How does a protein take hold of a surface where oily side chains lie among charged groups and exposed backbone? Covering the oily parts releases water, which is favorable, but any polar group buried along the way needs a new partner. This is the problem posed by a patch of strands and loops on 5-hydroxyisourate hydrolase from Dikarya, and the binder here is a nanobody of 112 residues. All structures are computed models, and every effect on binding is inferred from them, not measured.

Target sequence: MSQPSSASQRLETITAHMATTPAEKPPVTCHVLDTTIGRPASDIKCTLLQFPEGKLGIEATADELATGTTNQDGRVTSWSGEKLKLQDGAVYKIRFEVEEYFKRSGQETFFPFVEITFRVRSTQEHYHVPLLLAGWSYSTYRGS

Starting nanobody: EVQLVESGGGLVQAGGSLRLSCVASGISIEDSILAWYRQPPGNERDWVATIVLDLTYYADSVKGRFTVSRDNAKNTLYLQMNSLEPEDTATYYCWDWDELIWGQGTLVTVSS

Residues are numbered sequentially along each chain, not by an antibody scheme. Each round makes one or more swaps in the working design, the best so far. At first that is the starting nanobody, which has no reliable modelled position on the target.

What happens in round 1, with V52A and L55F in the binder's CDR2 loop and W97Y in CDR3? With no settled pose, none of the old residues has a known contact.

Result: The combination is predicted to be deleterious and is dropped. The variant has no dependable pose either, so contacts offer no explanation, and no single swap can be blamed.

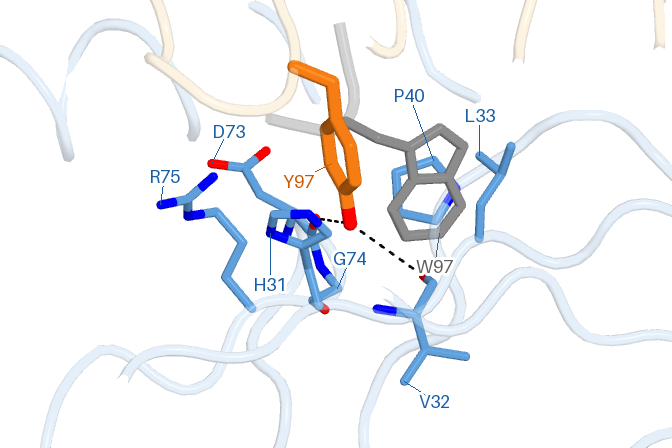
W97Y near target H31, P40, D73 and R75, with the old side chain in gray, the new in orange and target residues in blue. In every panel, a dashed line is a polar contact in that particular model; the text follows the consensus of the predictions, so the two can differ.

What does V52A do alone, in round 2? It trims two methyl groups from a CDR2 valine that has no assigned partner.

Result: The swap is predicted to be neutral, and the starting design stays. A52 grazes target L132 and Y141, a touch that seems too light to matter by itself.

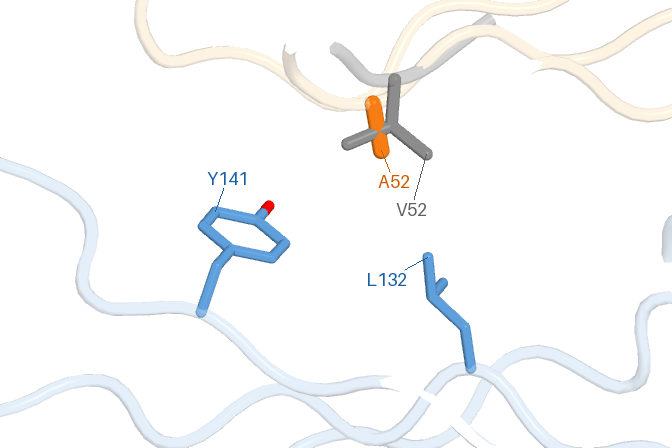
V52A beside target L132 and Y141.

How does the binder respond to D31N and I33R in CDR1, together with L100I in CDR3? Round 3 removes a negative charge, adds a positive one and reshapes a leucine, all at positions with no established contacts.

Result: A predicted loss, and the swaps are discarded. The model still cannot place the binder with confidence, which leaves the cause unknown.

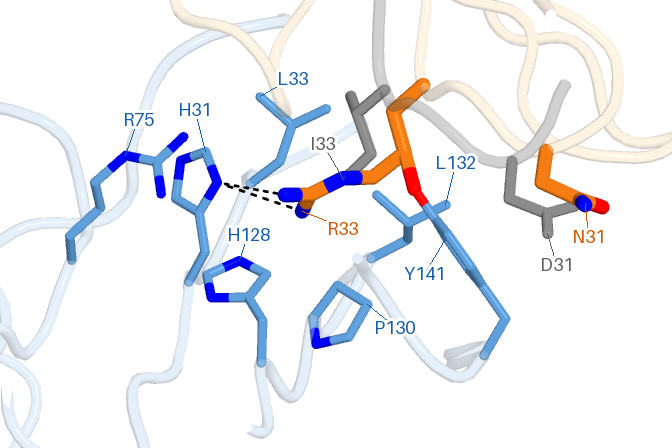
I33R and D31N, with target residues including H31, L33, R75 and L132.

Round 4 joins V52A and W97Y with D54T, which removes a charge from CDR2. None of the old residues has a defined contact, so what should we expect?

Result: This set is predicted to improve binding, and it becomes the working design. A52 rests against target Y141. Y97 packs against target H31, P40 and D73 and hydrogen-bonds to the backbone of D73, while its own backbone bonds to target R75. T54 makes no lasting contact.

Tyrosine offers both a ring and a hydroxyl, which plausibly suits this mixed surface. Yet round 1 also contains A52 and Y97, so having T54, keeping L55, or both must matter. The credit belongs to the combination.

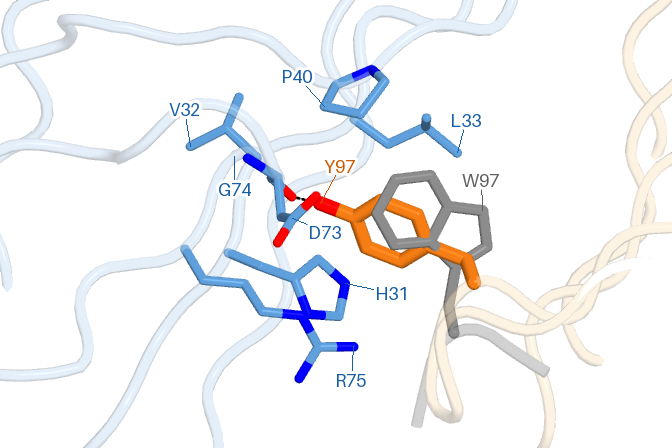
W97Y among target H31, P40, D73 and R75.

What follows from A52I in round 5? The binder's alanine lies against target Y141, and isoleucine brings a larger, branched hydrocarbon to that spot.

Result: A large predicted loss, so A52 stays. The binder no longer has a convincing pose. A likely reading is that the space beside Y141 fits a methyl group and little more.

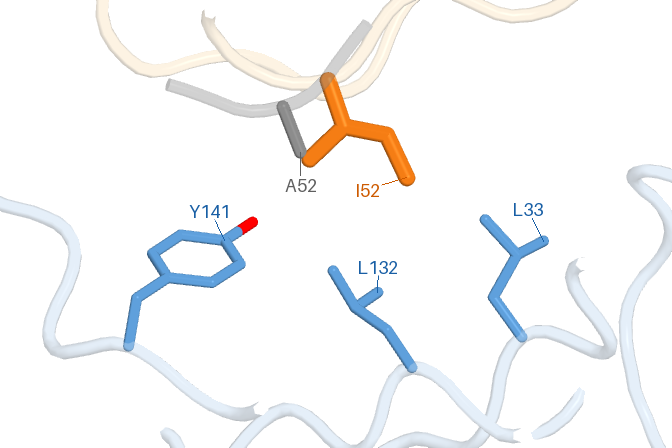
A52I with target L33, L132 and Y141.

Round 6 lengthens a CDR1 acid by one carbon with D31E. The binder's aspartate lies against G143 and S144 at the target's C-terminus and hydrogen-bonds to S144, including its backbone. Does the extra reach matter?

Result: The change is predicted to be neutral and is not kept. E31 retains a hydrogen bond to S144 but gives up the packing and the backbone bond. Elsewhere, the backbone of binder R45 loses its bond to target R39. These contacts appear to contribute little, perhaps because a chain end is mobile and exposed to water.

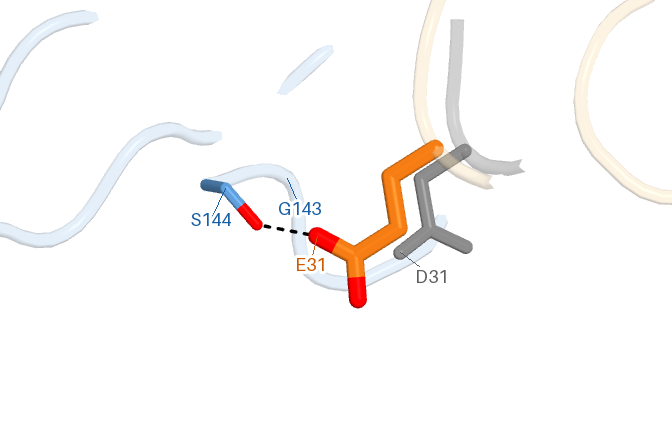
D31E beside target G143 and S144.

In CDR3, D98 forms a salt bridge with target R75 and also bonds to it through the binder's backbone. What does round 7 do by making it hydrophobic, with D98I?

Result: Predicted binding is essentially unchanged, and D98 remains. I98 cannot form the salt bridge, but the backbone hydrogen bond survives, since it needs no particular side chain. The charge pair may be worth little more than the water its partners shed to form it.

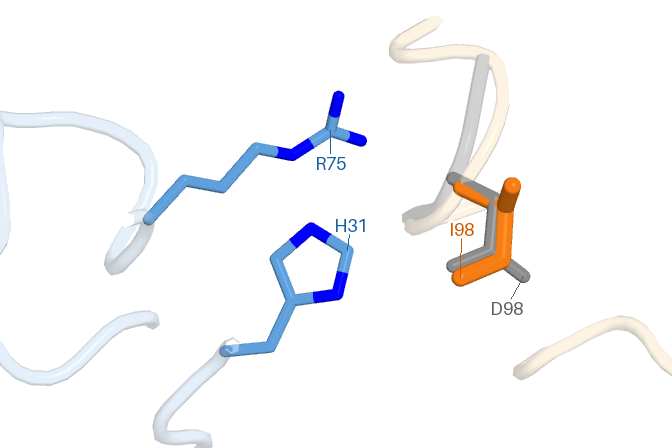
D98I with target H31 and R75, the old binder laid onto the new pose.

And I33M, in round 8? The binder's isoleucine, in CDR1, packs against target H31. Methionine is similarly oily, but longer and unbranched.

Result: The swap is predicted to be beneficial and enters the working design. M33 lies against target L33 and L132, probably because its flexible chain can reach leucines that the stiffer isoleucine cannot. Binder Y97 rearranges too, leaving target H31, P40 and D73 and hydrogen-bonding to the backbone of G38. The gain may come from both adjustments.

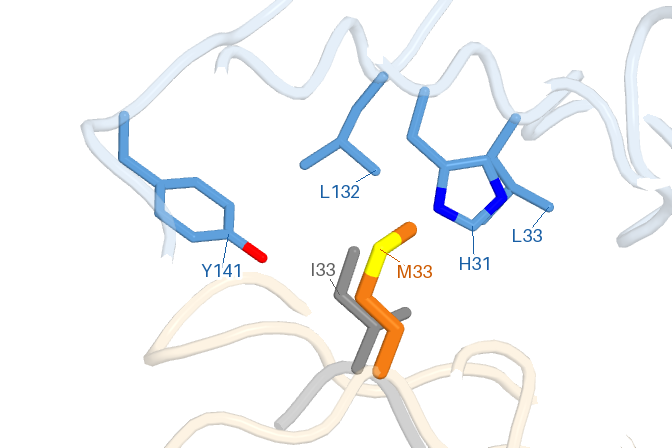
I33M among target H31, L33, L132 and Y141.

Binder A52 now touches both L132 and Y141 on the target. What does round 9 bring with A52T, which is smaller than isoleucine and carries a hydroxyl?

Result: Threonine is predicted to impair binding severely, and the model loses its firm pose. Alanine is retained. Threonine and isoleucine differ in polarity but both branch at the first side-chain carbon, as does the original valine, so crowding is the simplest shared explanation.

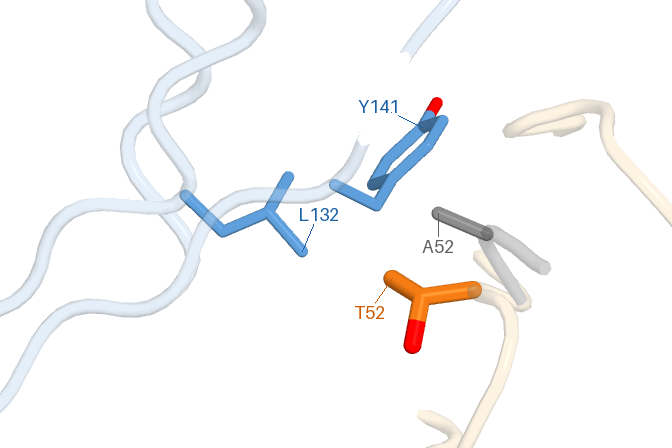
A52T beside target L132 and Y141.

Round 10 combines M33I with two CDR2 swaps, L53G and Y57F. Beforehand, binder M33 contacts target L33 and L132, L53 contacts target Y141, and Y57 contacts target T35 and L132. How does the trio fare?

Result: It is predicted to be strongly deleterious and is set aside. The pose moves, I33 returns to target H31, and G53 hardly reaches Y141, while F57 keeps the tyrosine's partners. Binder Y97 trades its G38 bond for its earlier contacts with target H31, P40 and D73. Undoing round 8 and stripping a side chain from beside Y141 could both cost something, but the three effects cannot be separated here.

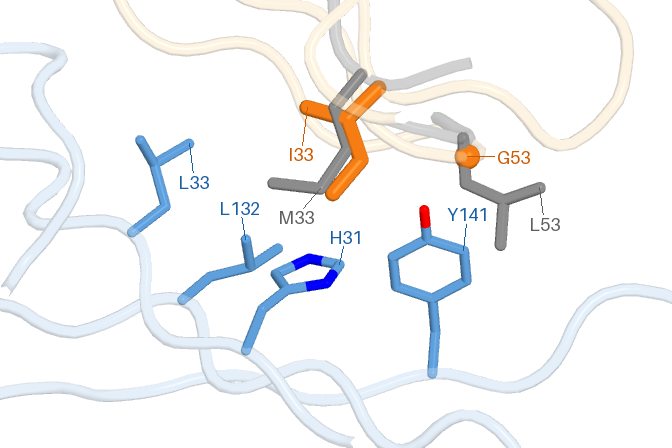
M33I and L53G with target H31, L33, L132 and Y141.

What is the effect of removing a single oxygen, with Y97F in round 11? The binder's tyrosine packs against target L33 and hydrogen-bonds to the backbone of G38.

Result: The predicted loss is large, and Y97 stays. F97 touches target L33 and P40 but cannot make the bond to G38. The binder shifts, its L100 meeting target R75 and its D98 losing the salt bridge. Since that bridge seems dispensable in round 7, the missing hydroxyl bond is the likelier cause.

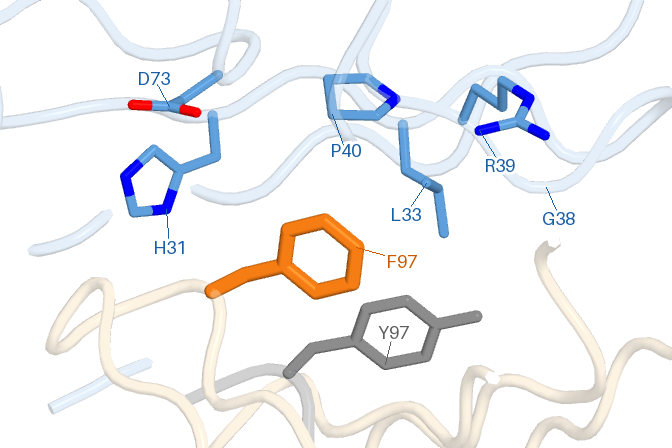
Y97F among target L33, G38, R39 and P40.

Binder Y57 lies across target T35 and L132. What happens when round 12 puts a long, positively charged side chain there, with Y57R?

Result: Binding is predicted to be greatly impaired, with no trustworthy pose, and the swap is rejected. Arginine may be a poor substitute for a ring over a leucine, where its charge would be costly to bury.

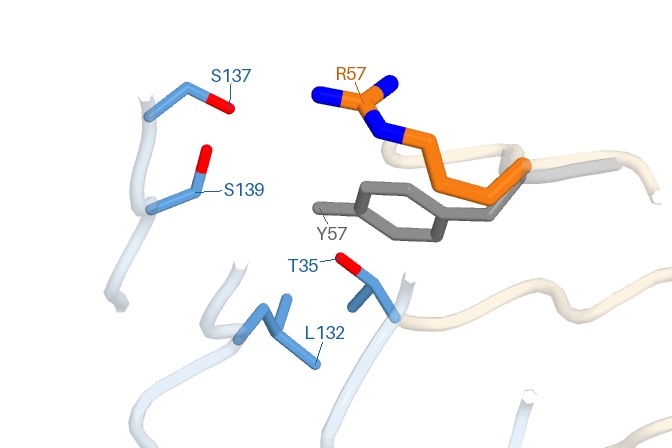
Y57R with target T35, L132, S137 and S139, the variant laid onto the earlier design's pose.

What about Y57L, in round 13, which replaces the same ring over target T35 and L132 with an aliphatic group?

Result: Again a large predicted loss without a settled pose, and Y57 is kept. Unwanted charge therefore cannot be the whole story at this position. Tyrosine's flat shape, its length or its hydroxyl may be needed.

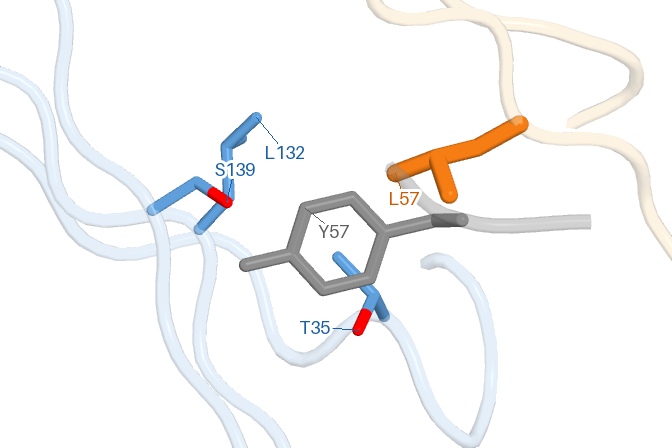
Y57L near target T35, L132 and S139.

Round 14 brings in three polar residues through L53S, Y57R and Y97N. On the target, the old leucine touches Y141, Y57 touches T35 and L132, and Y97 engages L33 and the G38 backbone. What do they do together?

Result: The set is predicted to be highly deleterious and is not adopted. No reliable pose remains. Y57R alone already causes a large predicted loss, so we learn little about the other two swaps.

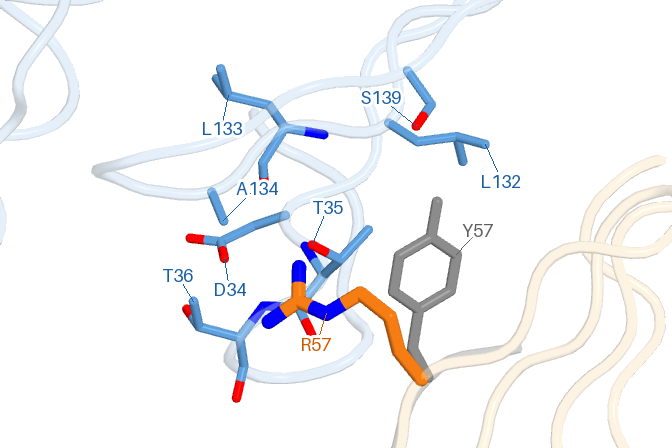
Y57R with target residues including T35, T36, L132 and S139, the variant laid onto the earlier design's pose.

How does Y57F behave by itself, in round 15? It preserves the ring that sits on target T35 and L132 and removes only the hydroxyl.

Result: This too is predicted to impair binding sharply, so tyrosine stays. F57 keeps both partners, but the pose shifts and binder M33 picks up target Y141. The contacts do not explain the loss, since Y57 shows no hydrogen bond to the target. Its hydroxyl may help position the ring or CDR2, and all three replacements tried here lack that group.

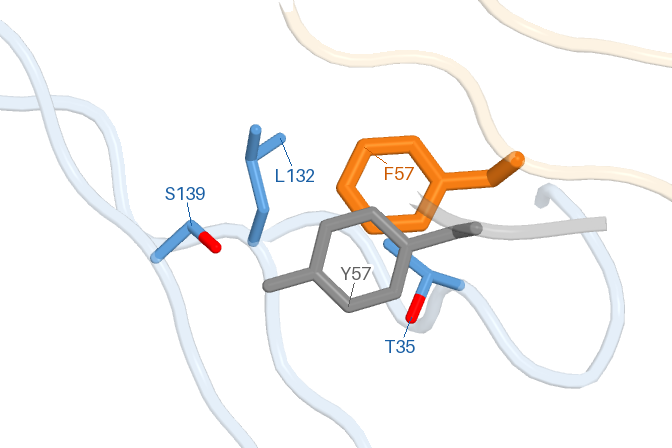
Y57F near target T35, L132 and S139.

Binder L53 packs against target Y141. What comes of L53H in round 16, which exchanges the leucine for a small, polar aromatic ring?

Result: A large predicted gain, and the swap joins the working design. H53 still lies against Y141, and the pose shifts. With the same partner as before, the contacts alone do not account for the gain. The flat imidazole may fit the tyrosine ring better while tolerating water along its edge.

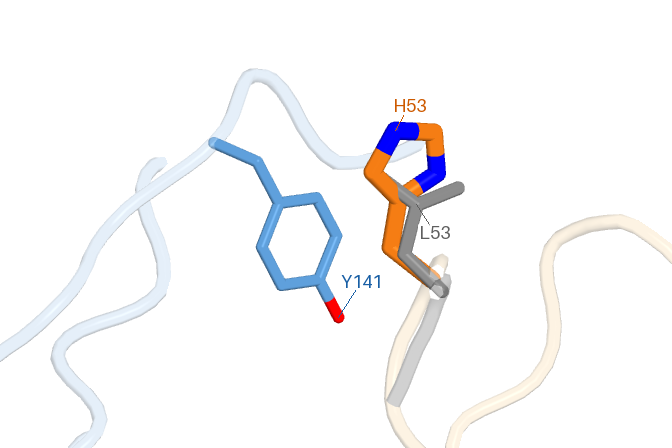
L53H beside target Y141.

That design is the best overall. It carries I33M, V52A, L53H, D54T and W97Y, has a confidently modelled interface, and is predicted to bind far better than the start.

Final nanobody: EVQLVESGGGLVQAGGSLRLSCVASGISIEDSMLAWYRQPPGNERDWVATIAHTLTYYADSVKGRFTVSRDNAKNTLYLQMNSLEPEDTATYYCWDYDELIWGQGTLVTVSS

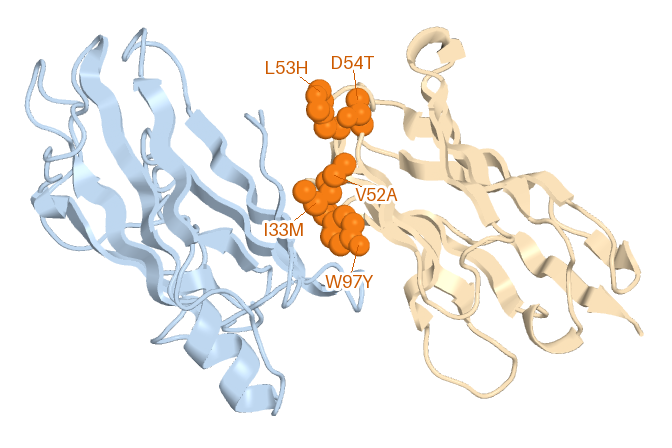
The final complex, with the target in pale blue, the binder in pale orange and the side chains that differ from the start as orange spheres.

So what does this target want from a binder? The predictions favor close coverage of target L33, L132 and Y141. That means a flexible methionine at binder position 33, which touches target H31, L33 and L132, a small alanine at 52, and histidine at 53 against Y141. They also favor two tyrosines, Y57 over target T35 and L132, and Y97 on target L33 with a hydrogen bond to the G38 backbone.

Around these, binder L55 touches target L132 and L100 touches D73, while framework W47 covers target T36, I37 and G38 and framework Y37 bonds to the G38 backbone. None of these four is tested alone. The acids at binder positions 31 and 98 look more forgiving, each accepting the one single swap tried there.

The predictions argue against branched side chains at binder position 52, against going back to isoleucine at 33, and against replacing either Y57 or Y97, even with phenylalanine.